The target is a RecJ OB domain-containing protein from a Gemmatimonadota bacterium: MSLPDVPGRGRESLQGVDMELAAKNHKATFRVLDSMEAPHGGWFLKLRFAAGDAPTLRELKGATLLVSSPDEATSFEVKVHGFPLFGGHPSDDRLHRTGRVDLHVAVLDGNERSIGLKWKVSGPLQ

Starting nanobody, numbered sequentially along its chain: QVQLVESGGGLVQAGGSLRLSCAASGFTLGDYQANWFRRAPGKEREFVAAISKLSAFTFYTDSVQGRFTISRDHAKNTVSLQMNSLRPEDTAVYYCAAGFGSYGKNIAYWGQGTRVTVSA

Predicted starting complex, target first:
């Protein structure tokens, strides 16, 4: 009795590739470990990965993320400008091994916003 | 009862060093980004250095980069500015500030200042 029960079961993604490779099942969620207003605009954020599908740096650069206060009463979008260097070069390996990444972000809605400790950052949204 | 108090200012020769300290009372300084500003005679107050709440990020104005170091001591509820290789143009009243925003826009607390004089 070899294979009658699952003719297509071993073919869930057929060739291991499908259109879902371009979209993740769950957005990444990070928590803010530290933050500082950048002198030339925007915010520096030190993030810890918390949940979802961890992104690559390529997916993060230029991406839009959602920032939410811990009580979720305040949410707004930010754009990733880059990866500041505070003692080391960012890499996908470092992010995936340590769960940490530093970002420089710009607030997108034209309002003066602050980003505090333990805030949630999720995405990429696009 | 809530205040920031700077100390450590004084007269020093060019090339010398000073360490400024800023102690908070009545509130937890670690809940804020901490900053140093300075005002030289006849000039507007200018930003000098900042440190994030948990010290992961620091930033310095260009003229002091590499010479000044901002640091935080959470147990003592203080922020310090180590000033090395001092120059006469560093002469100013130095202010500690807790808060953020466009260089003072959202400062919650200001200190009264400590005078630093650097002689040639």
């Amino acid at each position: 009795m070899s294979l009658p029960d699952v003719p297509g079961r071993g073919r869930e993604s057929l060739q291991g590739v499908d259109m879902e490779l371009a979209a993740k099942n769950h957005k990444a969620t990070f928590r803010v470990l530290d933050s500082m207003e950048a002198p030339h605009g925007g915010w520096f954020l030190k993030l810890r990965f918390a949940a979802g599908d961890a992104p690559t740096l390529r997916e993060l650069k230029g991406a839009t993320l959602l920032v939410s206060s811990p009580d979720e009463a305040t949410s707004f979008e930010v754009k990733v400008h880059g990866f500041p260097l505070f003692g080391g070069h960012p890499s996908d390996d470092r992010l995936h091994r340590t769960g940490r990444v530093d970002l420089h972000v710009a607030v997108l809605d034209g309002n003066e916003r602050s980003i505090g400790l333990k805030w949630k950052v999720s995405g990429p949204l696009q | 009862q809530v205040q920031l108090v700077e100390s450590g200012g004084g007269l020093v020769q060019a090339g010398g060093s000073l360490r400024l300290s800023c102690a908070a009372s009545g509130f937890t300084l670690g809940d804020y980004q901490a900053n140093w500003f300075r005002r030289a005679p006849g000039k507007e107050r200018e930003f000098v250095a900042a440190i994030s709440k948990l010290s992961a990020f620091t930033f310095y104005t260009d003229s002091v980069q590499g010479r000044f170091t901002i640091s935080r001591d959470h147990a003592k509820n203080t922020v310090s500015l180590q000033m090395n290789s001092l120059r006469p143009e560093d002469t100013a009243v130095y202010y500690c500030a807790a808060g953020f925003g466009s260089y003072g826009k959202n400062i919650a607390y200001w200190g009264q200042g400590t005078r630093v004089t650097v002689s040639a």

All structures and outcomes here are computed predictions, plausible but untested by experiment.

## Design 1

What does A to F at position 56, in the binder's CDR2, do?

Result: Predicted affinity is higher, and F56 is carried forward. Like alanine, it hydrogen-bonds through its backbone to target D34 and touches D34 and K46. The ring probably covers more of that lysine's hydrocarbon stem.

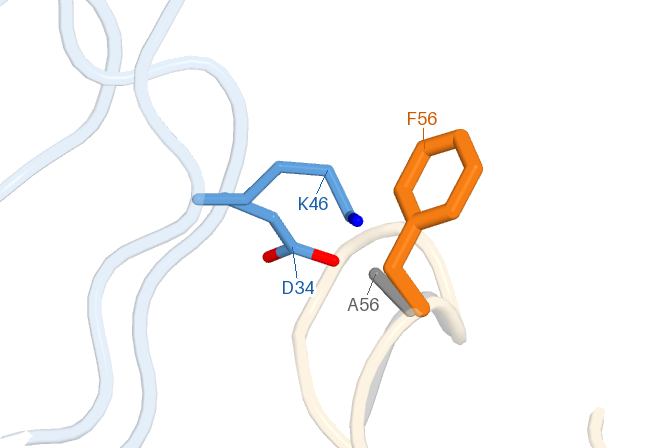
A to F at position 56 beside target D34 and K46, with the old side chain gray, the new one orange and target residues blue. Each close-up shows one of several predicted models, with close polar atoms joined by dashes; only those that persist from model to model count as bonds in the text.

## Design 2

How does the binder fare with L to S at position 54 and F to L at 57 in CDR2, plus N to S at 106 in CDR3?

Result: The modelled interaction gets much weaker. Position 54 loses target L117, position 57 loses F44, L45 and D102, and position 106 loses its hydrogen bond to E112. Smaller side chains seem to leave the site underfilled, though their separate effects are unknown.

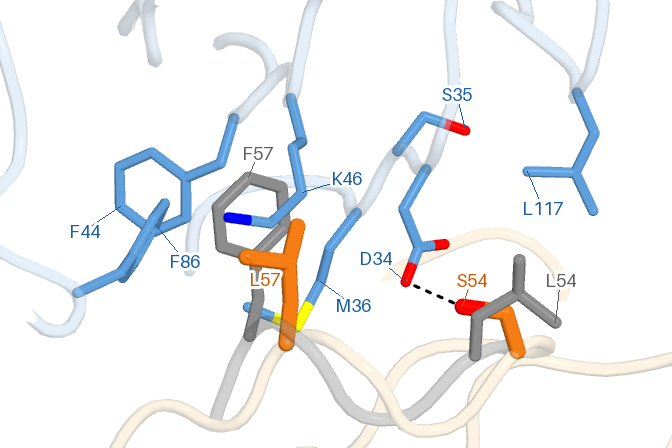
F to L at position 57 and L to S at 54, near target D34, F44 and L117.

## Design 3

What follows from G to K at position 101 in CDR3?

Result: Predicted affinity is about the same, so glycine stays. Its backbone hydrogen bond to target E37 gives way to glancing contacts with E37, W43, E112 and R113, while binder K105 loses target E112. These losses appear tolerable or offset.

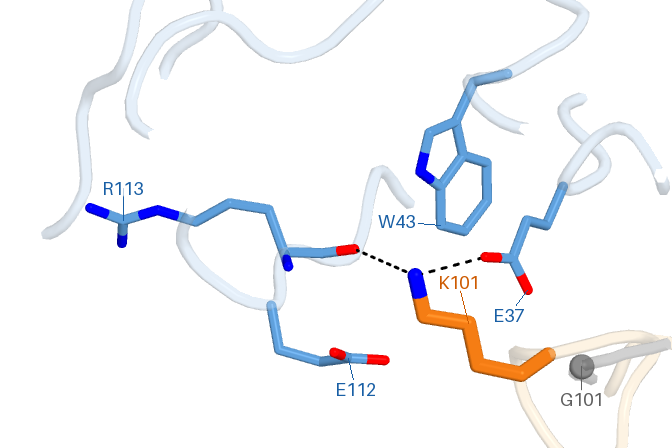
G to K at position 101, with target E37, W43, E112 and R113.

## Design 4

What happens with I to L at position 51 and L to I at 54 in CDR2, plus G to A at 101?

Result: This is a far poorer predicted binder than the best design so far. Position 51 still grazes target M36, and 101 still bonds to E37. However, hydrogen bonds from position 54's backbone to target D34 and from binder N106 to target E112 disappear. Together, these conservative substitutions may shift the loops.

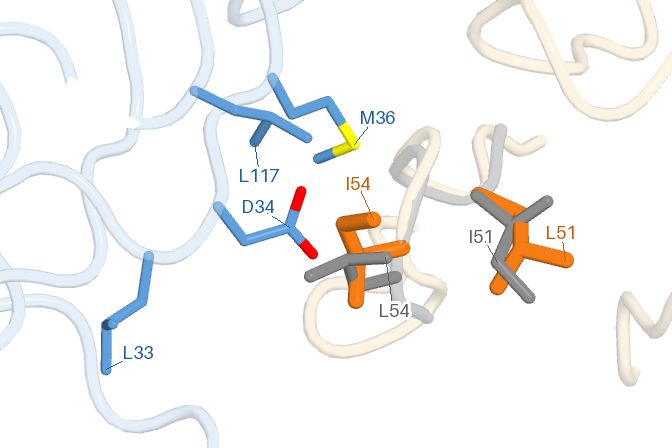
L to I at position 54 and I to L at 51, near target D34, M36 and L117.

## Design 5

And I to F at position 51 alone?

Result: The calculation strongly disfavors it. Isoleucine only brushes target M36, yet with phenylalanine the binder cannot be placed reliably. Direct contacts do not explain this; perhaps I51 supports the shape of CDR2.

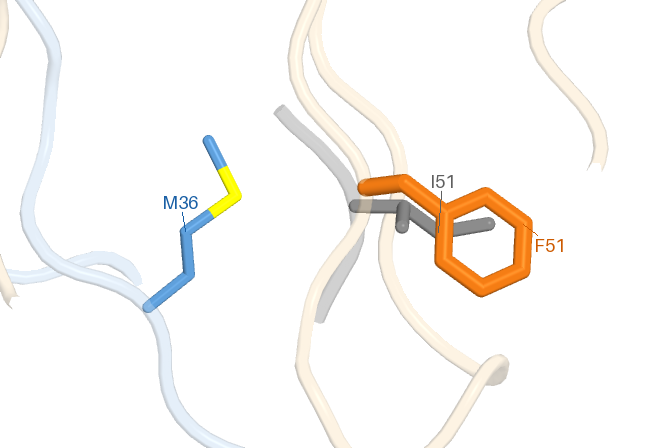
I to F at position 51, beside target M36.

## Design 6

How does F to R at position 59, in CDR2, compare?

Result: It is expected to reduce affinity. Phenylalanine rests against target P39 and H40, whereas arginine touches P39 and F44. A flat, nonpolar ring probably suits the proline better than a flexible, charged chain.

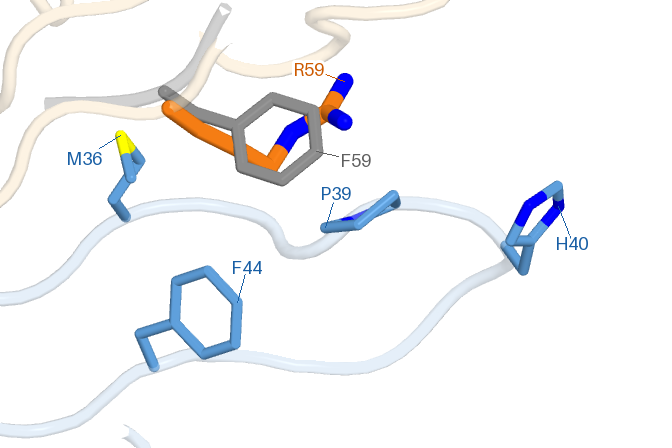
F to R at position 59, with target P39, H40 and F44.

## Design 7

What about F to R at position 57?

Result: Predicted affinity is far lower. Binder F57 nestles among target S35, M36, F44, L45, K46, F86 and D102, while the variant has no dependable modelled placement. Burying a charge in this largely nonpolar pocket is probably costly.

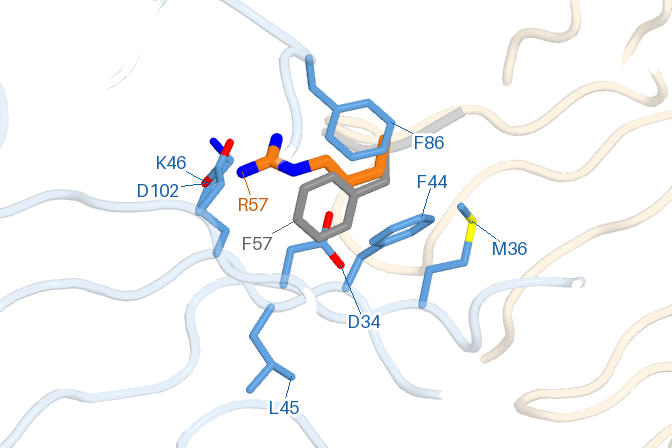
F to R at position 57, overlaid on the earlier design's pose near target M36, F44 and F86.

## Design 8

What comes of combining I to W at position 51, S to R at 52 and S to N at 55, all in CDR2?

Result: The design is a much poorer predicted binder. Previously, S52 and the backbone of S55 hydrogen-bond to target D34, with I51 near target M36; now the binding geometry is uncertain. Crowding is plausible, but no single substitution can be blamed.

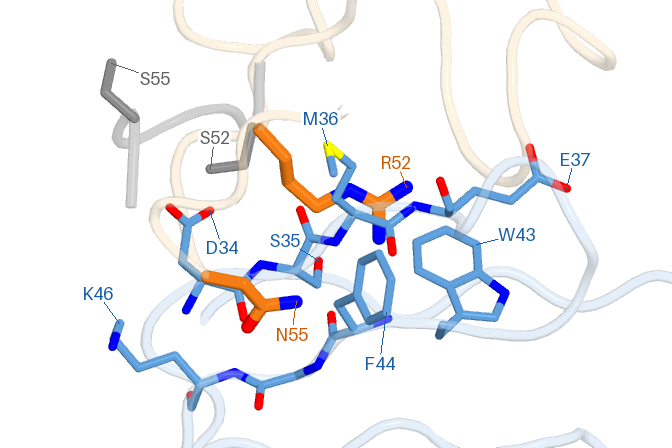
S to R at position 52 and S to N at 55, overlaid on the earlier design's pose near target D34 and M36.

## Design 9

What comes of K to Q at position 53, S to G at 55 and T to F at 58, also in CDR2?

Result: The modelled interaction gets stronger, and all three are kept. Q53 retains target L117 and adds a backbone hydrogen bond to D34. G55 preserves its own backbone bond to D34, and F58, like threonine, only skims target M36 and F86. The loop may settle better around D34, though the credit cannot be divided.

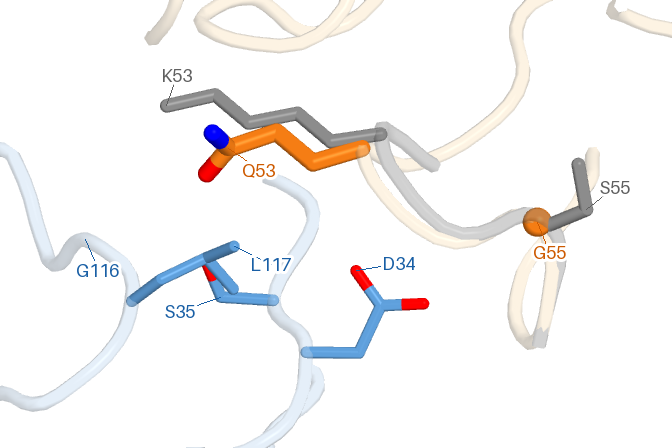
K to Q at position 53 and S to G at 55, near target D34 and L117.

## Design 10

Does L to H at position 54 matter?

Result: Predicted affinity is essentially unchanged, and leucine stays. Histidine maintains the contacts with target D34 and L117 and adds a hydrogen bond to the L33 backbone. That bond may merely repay the cost of taking a polar group out of water.

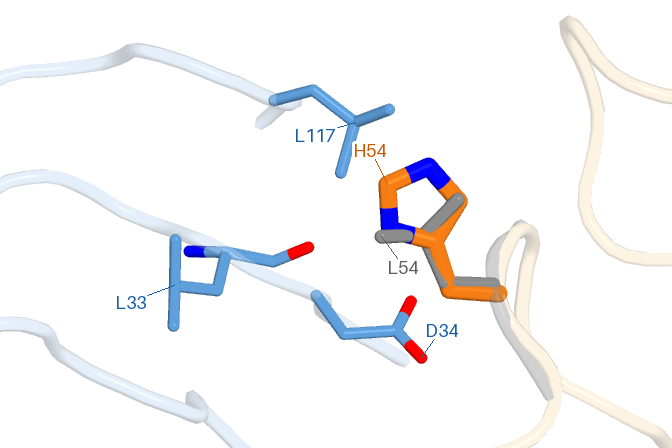
L to H at position 54, with target L33, D34 and L117.

## Design 11

How does F to K at position 56 fare?

Result: It is disfavored by the calculation. Both residues contact target D34 and K46, so the partners alone give no explanation. Lysine lacks the ring's broad surface and may be repelled by K46.

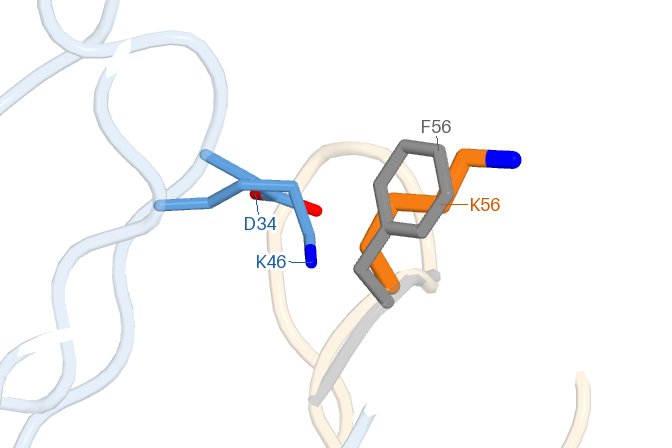
F to K at position 56, beside target D34 and K46.

## Design 12

What happens with A to F at position 50, G to N at 55 and F to D at 59, all in CDR2?

Result: Predicted affinity is much lower. Beforehand, A50 grazes target M36, G55 bonds to target D34 and F59 lies against target P39; afterwards, no reliable complex emerges. Bulk at 50, reduced flexibility at 55 or charge at 59 could each contribute.

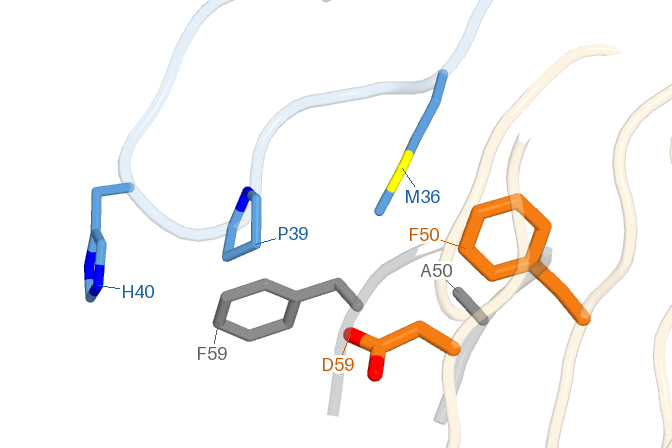
F to D at position 59 and A to F at 50, near target M36, P39 and H40.

## Design 13

What does Y to R at position 103, in CDR3, do?

Result: It is expected to enhance affinity greatly and is carried forward. Tyrosine touches only target P39. Arginine also reaches E37 and G41, and its backbone hydrogen-bonds to E37, whose negative charge probably suits it. Elsewhere, binder F47, S52 and F58 gain contact with target P39, M36 and F86, respectively.

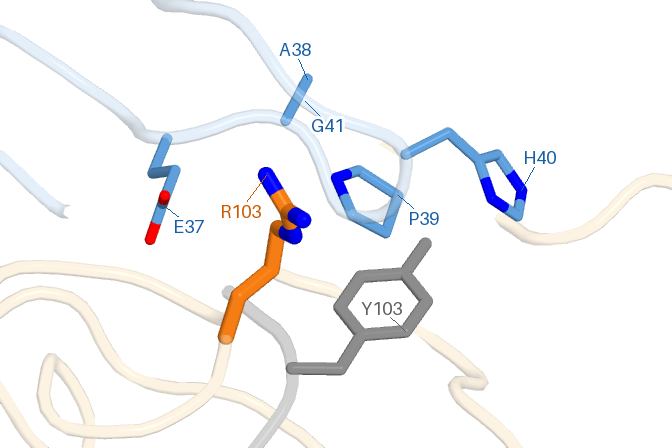
Y to R at position 103, with target E37, P39 and G41.

## Design 14

How does F to N at position 56 compare with the best design so far?

Result: The modelled interaction gets weaker. Asparagine still touches target D34 and K46 and adds a hydrogen bond to D34, while binder R103 trades its backbone bond to target E37 for a salt bridge. Binder S102 loses its bond to target A38. The polar gains apparently cannot replace the ring.

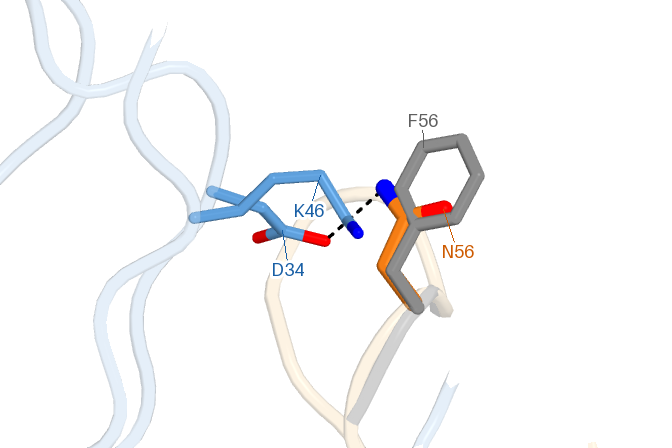
F to N at position 56, beside target D34 and K46.

## Design 15

What follows from Q to R at position 33 in CDR1, F to T at 58 in CDR2 and S to G at 102 in CDR3?

Result: The combination is strongly disfavored by the calculation. Position 33 exchanges target M36 and E37 for S35, W43 and I115. T58 scarcely reaches target F86, and G102 lacks the hydroxyl that bonds to the backbone of target E37 and A38. Any of these changes may be responsible.

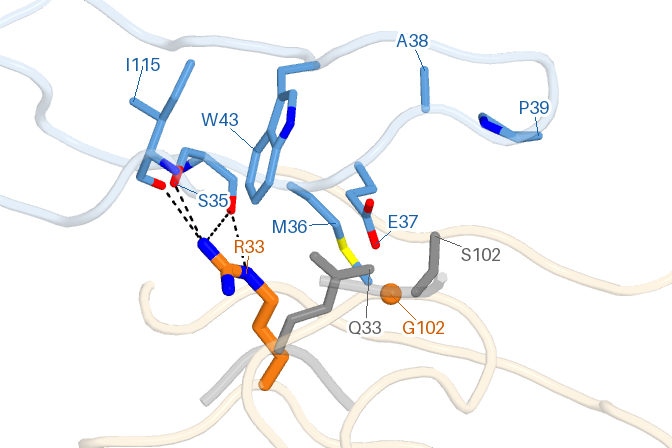
Q to R at position 33 and S to G at 102, near target S35, E37, A38 and W43.

## What the target wants

Design 13 is the best overall and a far better predicted binder than the start. It carries Q53, G55, F56, F58 and R103: QVQLVESGGGLVQAGGSLRLSCAASGFTLGDYQANWFRRAPGKEREFVAAISQLGFFFFYTDSVQGRFTISRDHAKNTVSLQMNSLRPEDTAVYYCAAGFGSRGKNIAYWGQGTRVTVSA

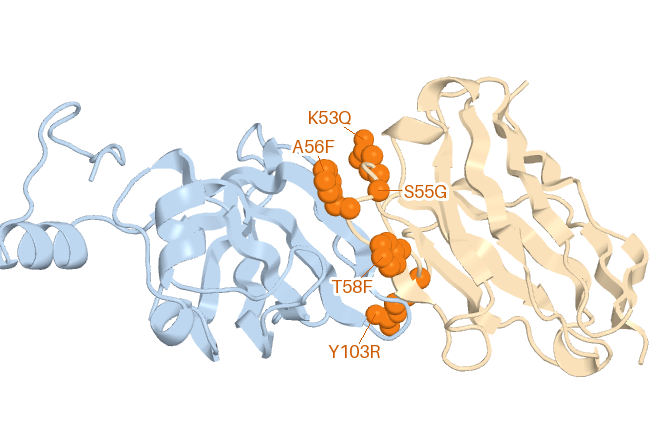
The final complex, with the target pale blue, the binder pale orange and side chains that differ from the start as orange spheres.

The predictions favor a CDR2 that surrounds target D34 with hydrogen bonds from S52 and the backbone of positions 53 to 56. They also favor aromatic rings at 56 against target K46, at 57 among target M36, F44 and F86, and at 59 against target P39. Position 54 accepts leucine or histidine. Around target E37, they prefer arginine to tyrosine at 103, alongside hydrogen bonds from binder Q33, S102 and N106.

The calculations argue against replacing those rings with the charged or polar residues tried, and against phenylalanine at 51. An added hydrogen bond alone is no assurance of higher predicted affinity.